# Nanobody variants against a TPM domain-containing protein

The target is a TPM domain-containing protein from Nitriliruptoria.

Target sequence: MRRAARAALMALTTLPLTACGEPPVDLDVPEREPGQVVLDQAEILDQAEIEDRLRPFDDRDVVALTYETEQASRGEARRAGQLLIEQWGADVALVAVARPGDFESTIVDREDPRDRQRFFGIEPVDTFDVPGSLREEIVEETVPAIAVDNDWQQVFLAAAEDLRVGLAEREEREAGPGEPQTE

Starting nanobody, numbered sequentially rather than by an antibody scheme: QVQLVESGGGSVQAGGSLRLSCAASGYTENIIFMGWFRQAPGKEREGVAALRRRRGIPYYADSVKGRFTVSLDNAKNTVYLQMNSLKPEDTALYYCAAEVPIWKSGGDIKTRIYWGQGTQVTVSA

Predicted structure:
């Protein structure tokens, strides 16, 4: 049986906000299963293929998150990634968040065809350094070039690969030319 | 800033055929989908058929599968709907729609939908 944990039903137009700040993250993070690296709540991924890409990261715990919420935003994606890292004890989260229906492959599938609101982010834990230029390249170049085709599977596969390669290249520079590198 | 102009609507007897066209102009190089919706009197608007501008499987509503064919001429930025074996229940105002990315930076992957004015298709028994 599919475990589609929708934390929020159809929410009313607003949540009570105590200040002019950001609303609470609209994400219910389940207890992590042993070895789990994918939380595909939007049900848009072939999870086994993503797991095969994420598990070979060297000594890093990289996780993937997808979900839908009416409050999808860049900030929502960032905070969701931070929440997942905190609760699962991961090093990096790759996050895609969209308003309900906005991940779908075509506008004619949608019950309510509207402008799409979709966001992708890379969120490292505070103690793990992902170079800003690497994050920017993935988020602003790699991902949008694929996401125009609504191929979210390839978005995650390509983002993960670019992250792996970029981190490995950084380690090679820091270790010096004569030291062996492992994959 | 995309403008869409439909043409090819009209009246036909049941069993007949019509071909609708929708030409896009403006910033068309970024269009990722084009497709057709329709709205019959007293009913909600519904999706009919669509294509991804790059390679993709066409989408068809169940009610039109096998009778309608959507195609796209990328050089002309024009989507077509060939409607065969028309039935009175196909009577509707047919709208063209196009989807365009409007992202800025920082992980925003947003789109906007542009709509045509519609073209009337009337199928008499």
């Amino acid at each position: 049986m599919r475990r589609a944990a929708r934390a929020a039903l159809m929410a009313l137009t607003t949540l009570p906000l105590t200040a002019c700040g950001e609303p609470p993250v609209d994400l219910d993070v389940p207890e992590r299963e042993p070895g789990q690296v994918v939380l595909d709540q939007a049900e848009i991924l072939d999870q086994a293929e993503i797991e095969d890409r994420l598990r070979p990261f060297d000594d890093r715990d990289v996780v993937a998150l997808t979900y839908e919420t009416e409050q999808a935003s860049r900030g929502e994606a960032r905070r969701a990634g931070q929440l997942l890292i905190e609760q699962w004890g991961a090093d990096v989260a790759l996050v895609a968040v969209a308003r309900p229906g906005d991940f779908e492959s075509t506008i004619v599938d949608r019950e309510d065809p509207r402008d799409r609101q979709r966001f992708f982010g890379i969120e490292p834990v505070d103690t793990f350094d992902v170079p800003g230029s690497l994050r920017e390249e993935i988020v602003e170049e790699t991902v949008p070039a694929i996401a125009v085709d609504n191929d979210w599977q390839q978005v995650f596969l390509a983002a993960a690969e670019d992250l792996r390669v970029g981190l490995a290249e950084r380690e090679e520079r820091e270790a010096g030319p004569g030291e062996p590198q492992t994959e | 800033q995309v403008q869409l102009v439909e043409s090819g609507g009209g009246s036909v007897q049941a069993g007949g055929s019509l071909r609708l066209s929708c030409a896009a102009s403006g910033y068309t190089e970024n269009i990722i989908f084009m497709g057709w919706f329709r709205q019959a009197p007293g009913k909600e608007r519904e999706g009919v058929a669509a294509l991804r501008r790059r390679r993709g499987i066409p989408y068809y509503a169940d009610s039109v599968k096998g009778r309608f064919t959507v195609s796209l001429d990328n050089a002309k930025n024009t989507v077509y709907l060939q409607m065969n074996s028309l039935k009175p229940e196909d009577t509707a105002l047919y709208y063209c729609a196009a989807e365009v990315p409007i992202w800025k930076s920082g992980g925003d992957i947003k789109t906007r939908i542009y709509w045509g004015q519609g073209t009337q298709v009337t199928v008499s028994a």

All structures and binding outcomes here are predictions from modelled interfaces, not measurements.

## CDR3 and its CDR2 neighbours

The first variant is R52K+D108E. Binder R52 packs against target D149 and hydrogen-bonds to its backbone, while binder D108 salt-bridges target R74 and touches F119. Predicted verdict: a gain, making this the current lead. K52 keeps the hydrogen bond, and the longer E108 keeps its contacts while reaching target Q117. Binder S105 also gains a hydrogen bond to target E140. The added polar contacts may explain the gain, though neither substitution is isolated.

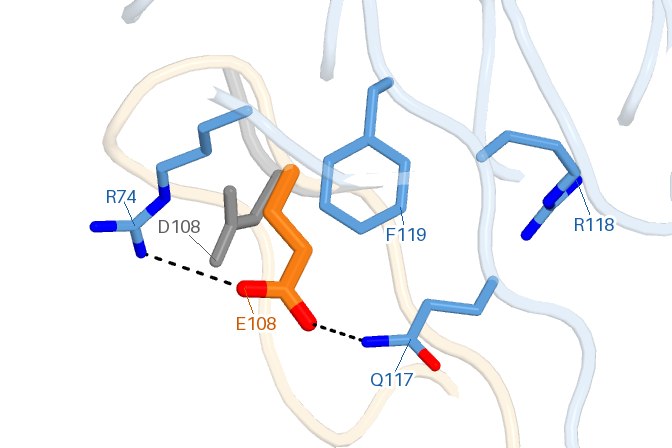
D108E beside target R74, Q117 and F119, with the old side chain gray, the new one orange and target residues blue. Throughout, dashed lines are the polar contacts of just the one model drawn; a bond that most other predictions lack is treated as absent in the text.

R112S+I113L replaces an arginine that salt-bridges target D115 and an isoleucine resting on target I107 and P113. Swapping in the pair is expected to leave a much weaker binder. L113 preserves the packing, but S112 hardly reaches D115, and the links to target E140 and R74 lapse. Losing the charge pair is a plausible cause.

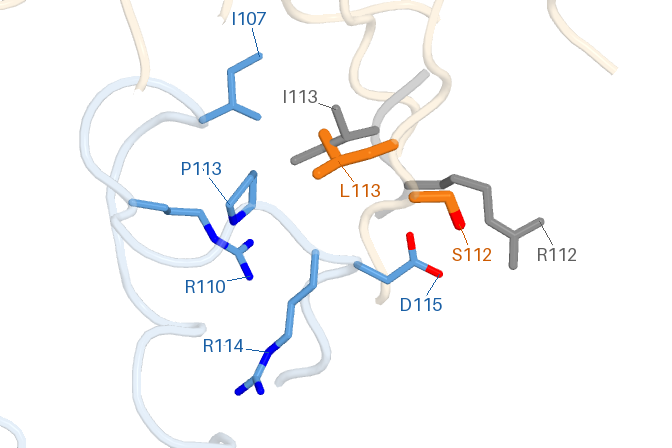
R112S and I113L near target I107, P113 and D115.

G107M puts a side chain on a binder glycine whose backbone hydrogen-bonds with that of target F120. The computed effect is unfavorable. M107 keeps the bond and adds packing on target R74, F120 and V139, so the contacts do not explain the loss. The loop may need glycine's flexibility or small size.

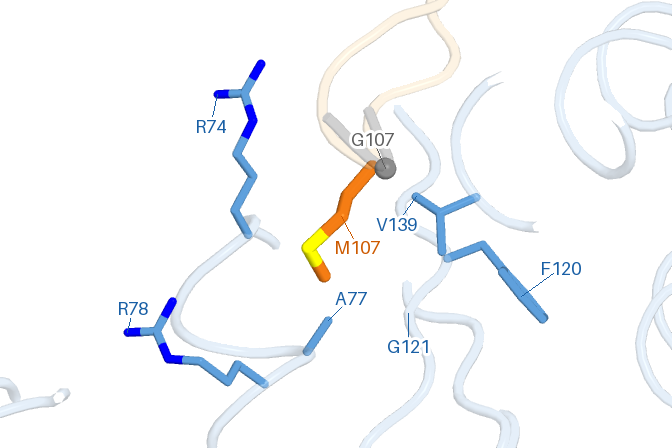
G107M among target R74, F120 and V139.

R54L+E99Q+I109W alters three binder residues. R54 and E99 salt-bridge target D149 and R116 respectively, while I109 pairs with the backbone of target R118 and packs on A147 and V148. Predicted affinity goes down sharply. No reliable pose emerges, so blame cannot be divided between the removed charges and the added bulk.

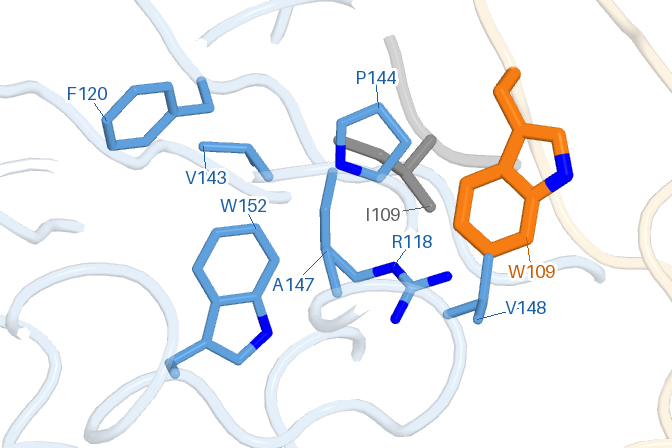
I109W, with the variant laid onto the earlier design's pose, near target R118, A147 and V148.

## Around target T106, I107 and E140

F33E replaces a CDR1 ring that lies against target T106. Predicted verdict: a gain, and this becomes the current lead. E33 packs on target T106 and I107 and hydrogen-bonds to T106 and the I107 backbone. Binder K52 also picks up the backbone of target S105. A carboxylate probably suits this spot because it accepts hydrogen bonds that phenylalanine cannot.

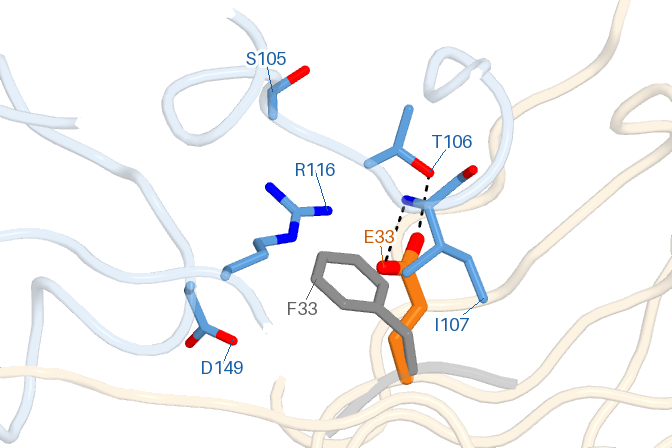
F33E beside target S105, T106 and I107.

S105V removes the CDR3 hydroxyl that hydrogen-bonds to target E140. Swapping in valine is predicted to weaken binding. V105 only grazes E140, and the likely cost is leaving that carboxylate with a nonpolar neighbour in place of a donor.

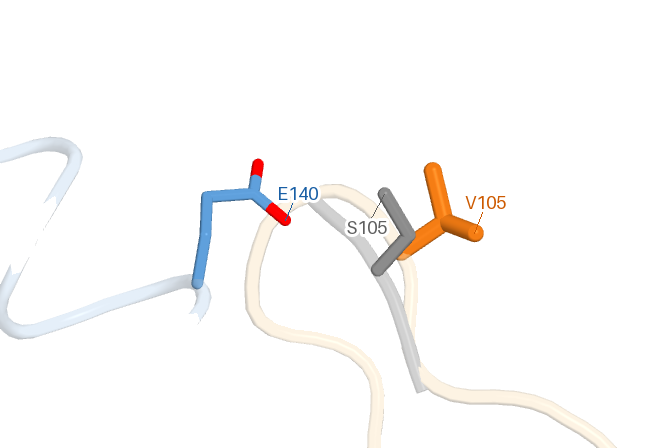
S105V beside target E140.

E33L+A50K changes the glutamate bonded to target T106 and I107, along with an alanine touching I107. The computed effect is strongly unfavorable. L33 makes no lasting contact, K50 still touches I107, and binder K52 loses target S105. The missing hydrogen bonds probably matter, although a lysine beside a hydrophobic residue could also cost.

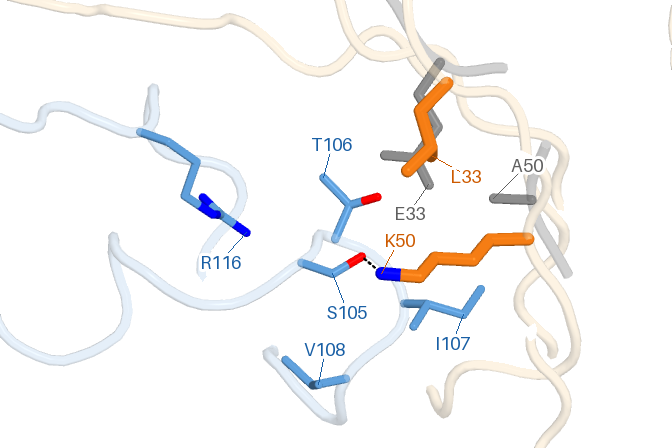
E33L and A50K near target T106, I107 and V108.

G35Q+Y59G changes a binder glycine that just brushes target I107 and a tyrosine that packs on target T106. Predicted affinity goes down. Q35 reaches I107, but G59 loses contact, and binder E33 gives up its packing and its bond to the I107 backbone. The glutamine may crowd E33, or the emptied position 59 may loosen this patch.

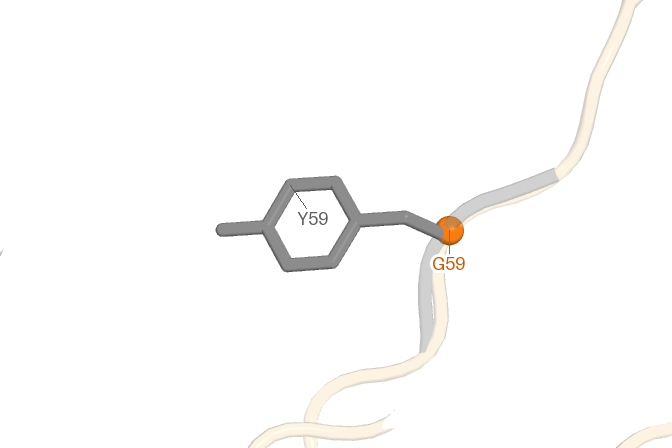
Y59G, with the old binder laid onto the new pose and no target residue close enough to draw.

## The strand–helix pocket and the interface rim

R54Y+Y59W+I109M replaces the arginine paired with target D149, the tyrosine on target T106, and the isoleucine between target R118, A147 and V148. Predicted verdict: a loss. W59 and M109 both touch more of the target, with M109 reaching F120, V143 and W152. However, Y54 disengages, and the hydrogen bonds from binder K52 to D149 and binder S105 to target E140 disappear. Broader packing apparently fails to repay those losses.

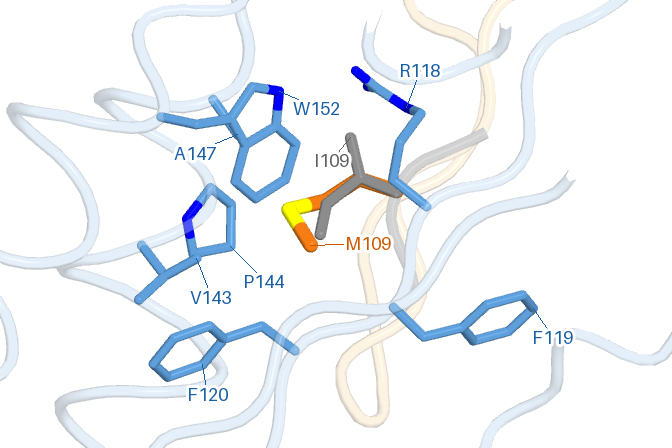
I109M among target R118, F120, V143, A147 and W152.

I109W+T111H enlarges two binder residues whose backbones pair with target R118 and R116 respectively, T111 also hydrogen-bonding to R118. Swapping in both is expected to give a weaker binder. The pairing survives and W109 spreads across the pocket, but binder I113 leaves target I107, and binder K52 sits near the like charge of target R116. The bulk may shift the surrounding interface.

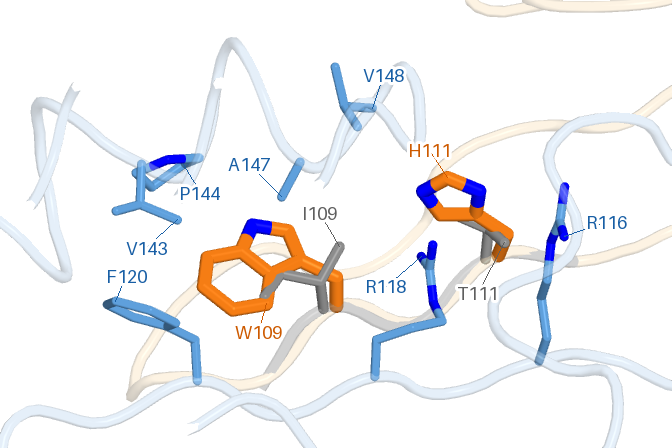
I109W and T111H near target R116, R118, F120 and V148.

R54K exchanges the CDR2 arginine that salt-bridges target D149 for lysine. It has essentially no computed effect, and the current lead stands. K54 forms the same bridge, suggesting that either positive side chain serves.

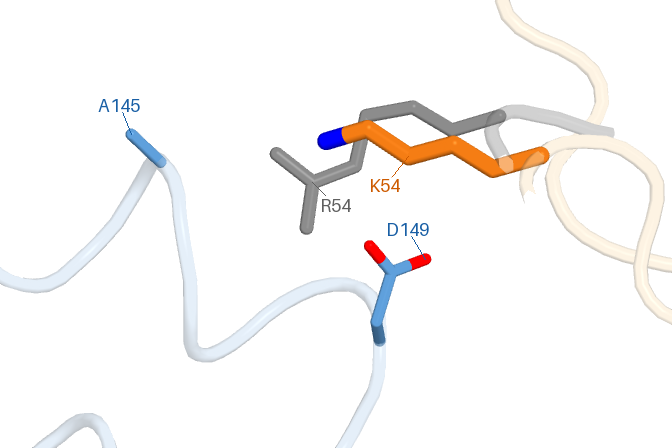
R54K near target A145 and D149.

Y59T+K104M changes the tyrosine on target T106 and a lysine lying against target P144 and V148. Predicted affinity stays about the same, so neither is kept. T59 touches target T106 and V108, and M104 preserves the lysine's packing. Neither the ring nor the charge seems essential while those surfaces stay covered.

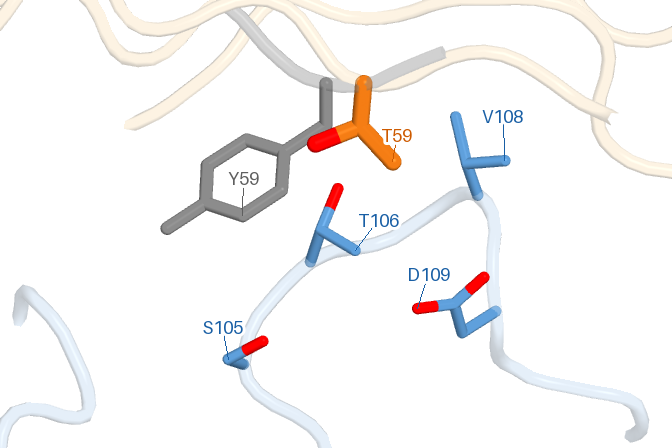
Y59T near target T106 and V108.

R55T changes a CDR2 arginine with no persistent target contact in the current lead. Predicted verdict: neutral, and R55 stays. T55 makes no lasting contact either, which probably explains the indifference.

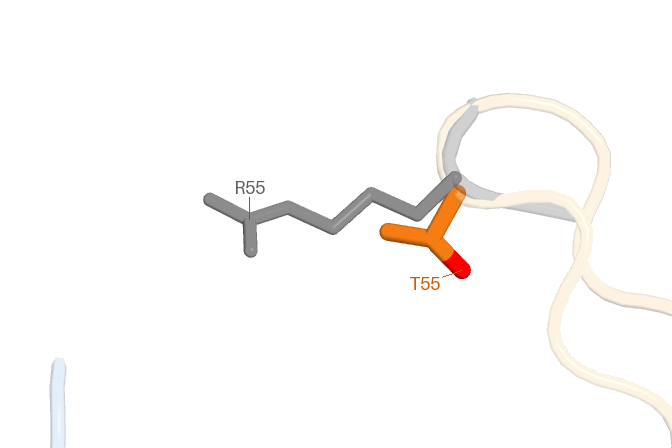
R55T, with no target residue close enough to draw.

A97I enlarges a binder alanine at the fringe of target I107. Swapping in isoleucine is expected to leave a roughly equal binder, and it is not adopted. I97 packs on target I107 and P113, while binder K110 loses target D115. There seems to be room here, but little reward for filling it.

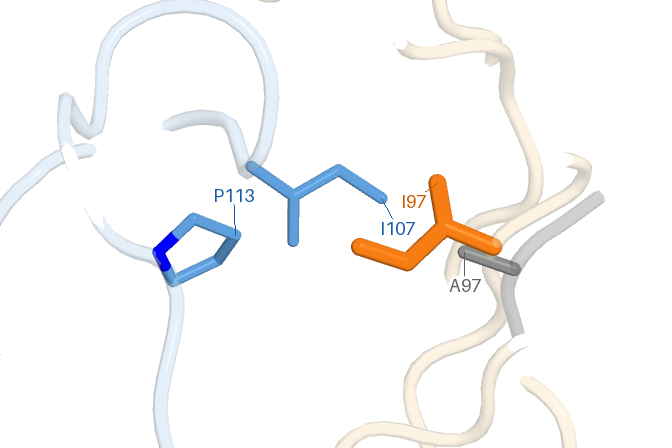
A97I beside target I107 and P113.

## The strand edge and CDR1

I109Q+T111S+R112N changes the binder's pocket isoleucine, the threonine bonded to target R116 and R118, and the arginine paired with target D115. The computed effect is unfavorable. Backbone pairing persists, but S111 drops the bond to R118, N112 cannot form the salt bridge, and binder S105 loses target E140. Q109 also brings an amide into largely hydrophobic surroundings. Any of these could contribute.

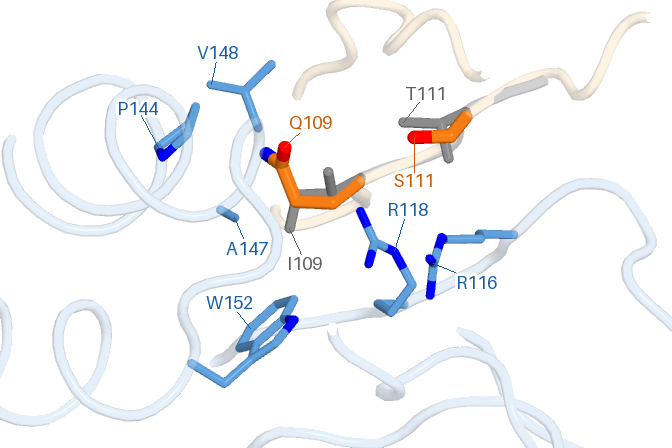
I109Q and T111S near target R116, R118, A147 and W152.

E99T+G107L+I113L replaces the glutamate paired with target R116, the glycine bonded to target F120, and the isoleucine on target I107 and P113. Predicted affinity falls steeply. The model finds no trustworthy pose. A side chain at binder position 107 was already costly alone, and removing the charge at 99 may compound it.

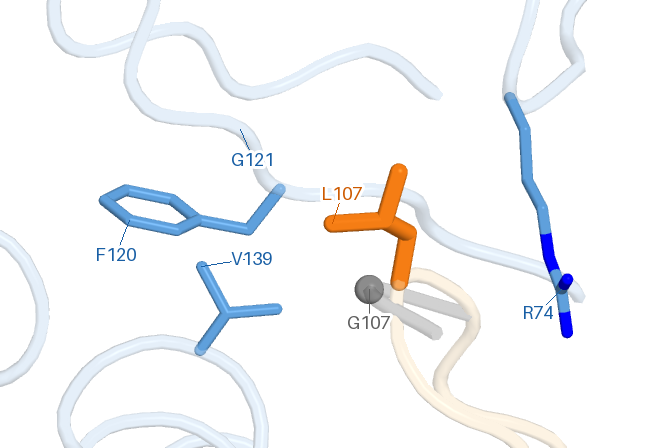
G107L near target R74, F120 and V139.

I32T+R54K+K110R changes an isoleucine on target V148, the arginine bridging target D149, and a lysine against target D115 and Q117. Predicted verdict: a gain, and all three enter the current lead. T32 still touches V148 and R110 still touches D115, while K54 scarcely meets D149. Binder E99 gains a hydrogen bond to target N150, and binder E108 packs on Q117. These indirect changes may help. R54K alone was neutral, which points toward the other substitutions without separating them.

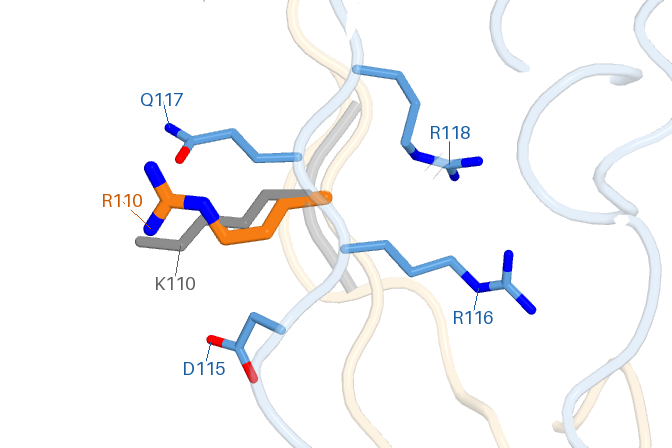
K110R near target D115 and Q117.

E33V+T111E replaces the glutamate bonded to target T106 and I107 and the threonine paired with the backbone of target R116. Swapping in both is predicted to weaken binding greatly. E111 gains salt bridges to target R116 and R118, but V33 barely reaches I107, and binder K52 loses target S105. As with E33L, losing the glutamate's hydrogen bonds is a likely cost, though E111 may share the blame.

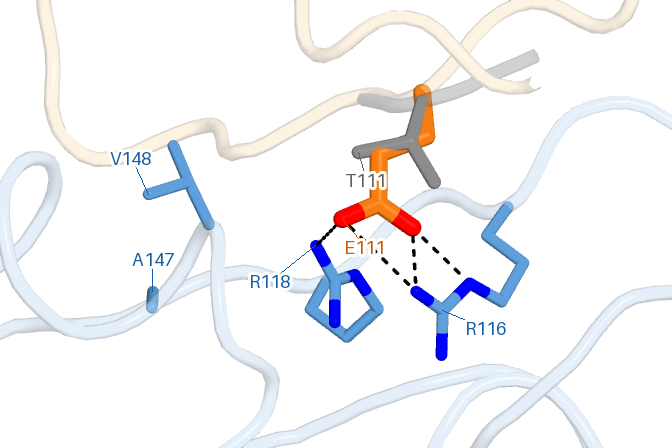
T111E near target R116 and R118.

## What the target wants

The best design overall carries I32T+F33E+R52K+R54K+D108E+K110R. It is predicted to bind far better than the start, with a confidently modelled interface.

Final sequence: QVQLVESGGGSVQAGGSLRLSCAASGYTENITEMGWFRQAPGKEREGVAALKRKRGIPYYADSVKGRFTVSLDNAKNTVYLQMNSLKPEDTALYYCAAEVPIWKSGGEIRTRIYWGQGTQVTVSA

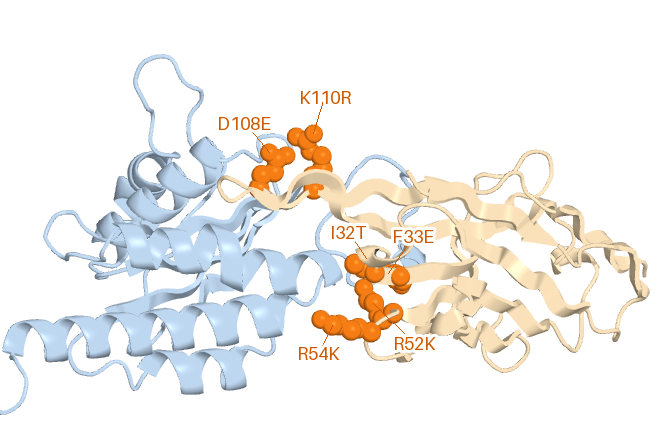
The whole final complex, with the target pale blue, the binder pale orange and side chains that differ from the start as orange spheres.

The predictions favor a CDR3 that runs along the target's strand, with the backbones of binder G107, I109 and T111 pairing with target F120, R118 and R116. They favor glycine at binder position 107 and isoleucine at 109, although replacements for I109 were only tried alongside other substitutions.

Around that core, the predictions favor matched polar partners. The clearest cases, each tested alone, are binder E33 against target T106 and the I107 backbone, and binder S105 against target E140. The best design also pairs binder E99 with target R116 and N150, binder R112 with target D115, and binder E108 with target Q117. Binder K52 bonds to the backbones of target S105 and D149, while binder F37, A50 and I113 give target I107 a hydrophobic cover.

Binder positions 54, 55, 59, 97 and 104 look more tolerant, though R55 does salt-bridge target D151 in the final model. The predictions argue against nonpolar residues at binder positions 33 and 105, bulk at 107, and combinations that strip the charge from 99 or 112. Extra packing alone never improves predicted binding in these variants.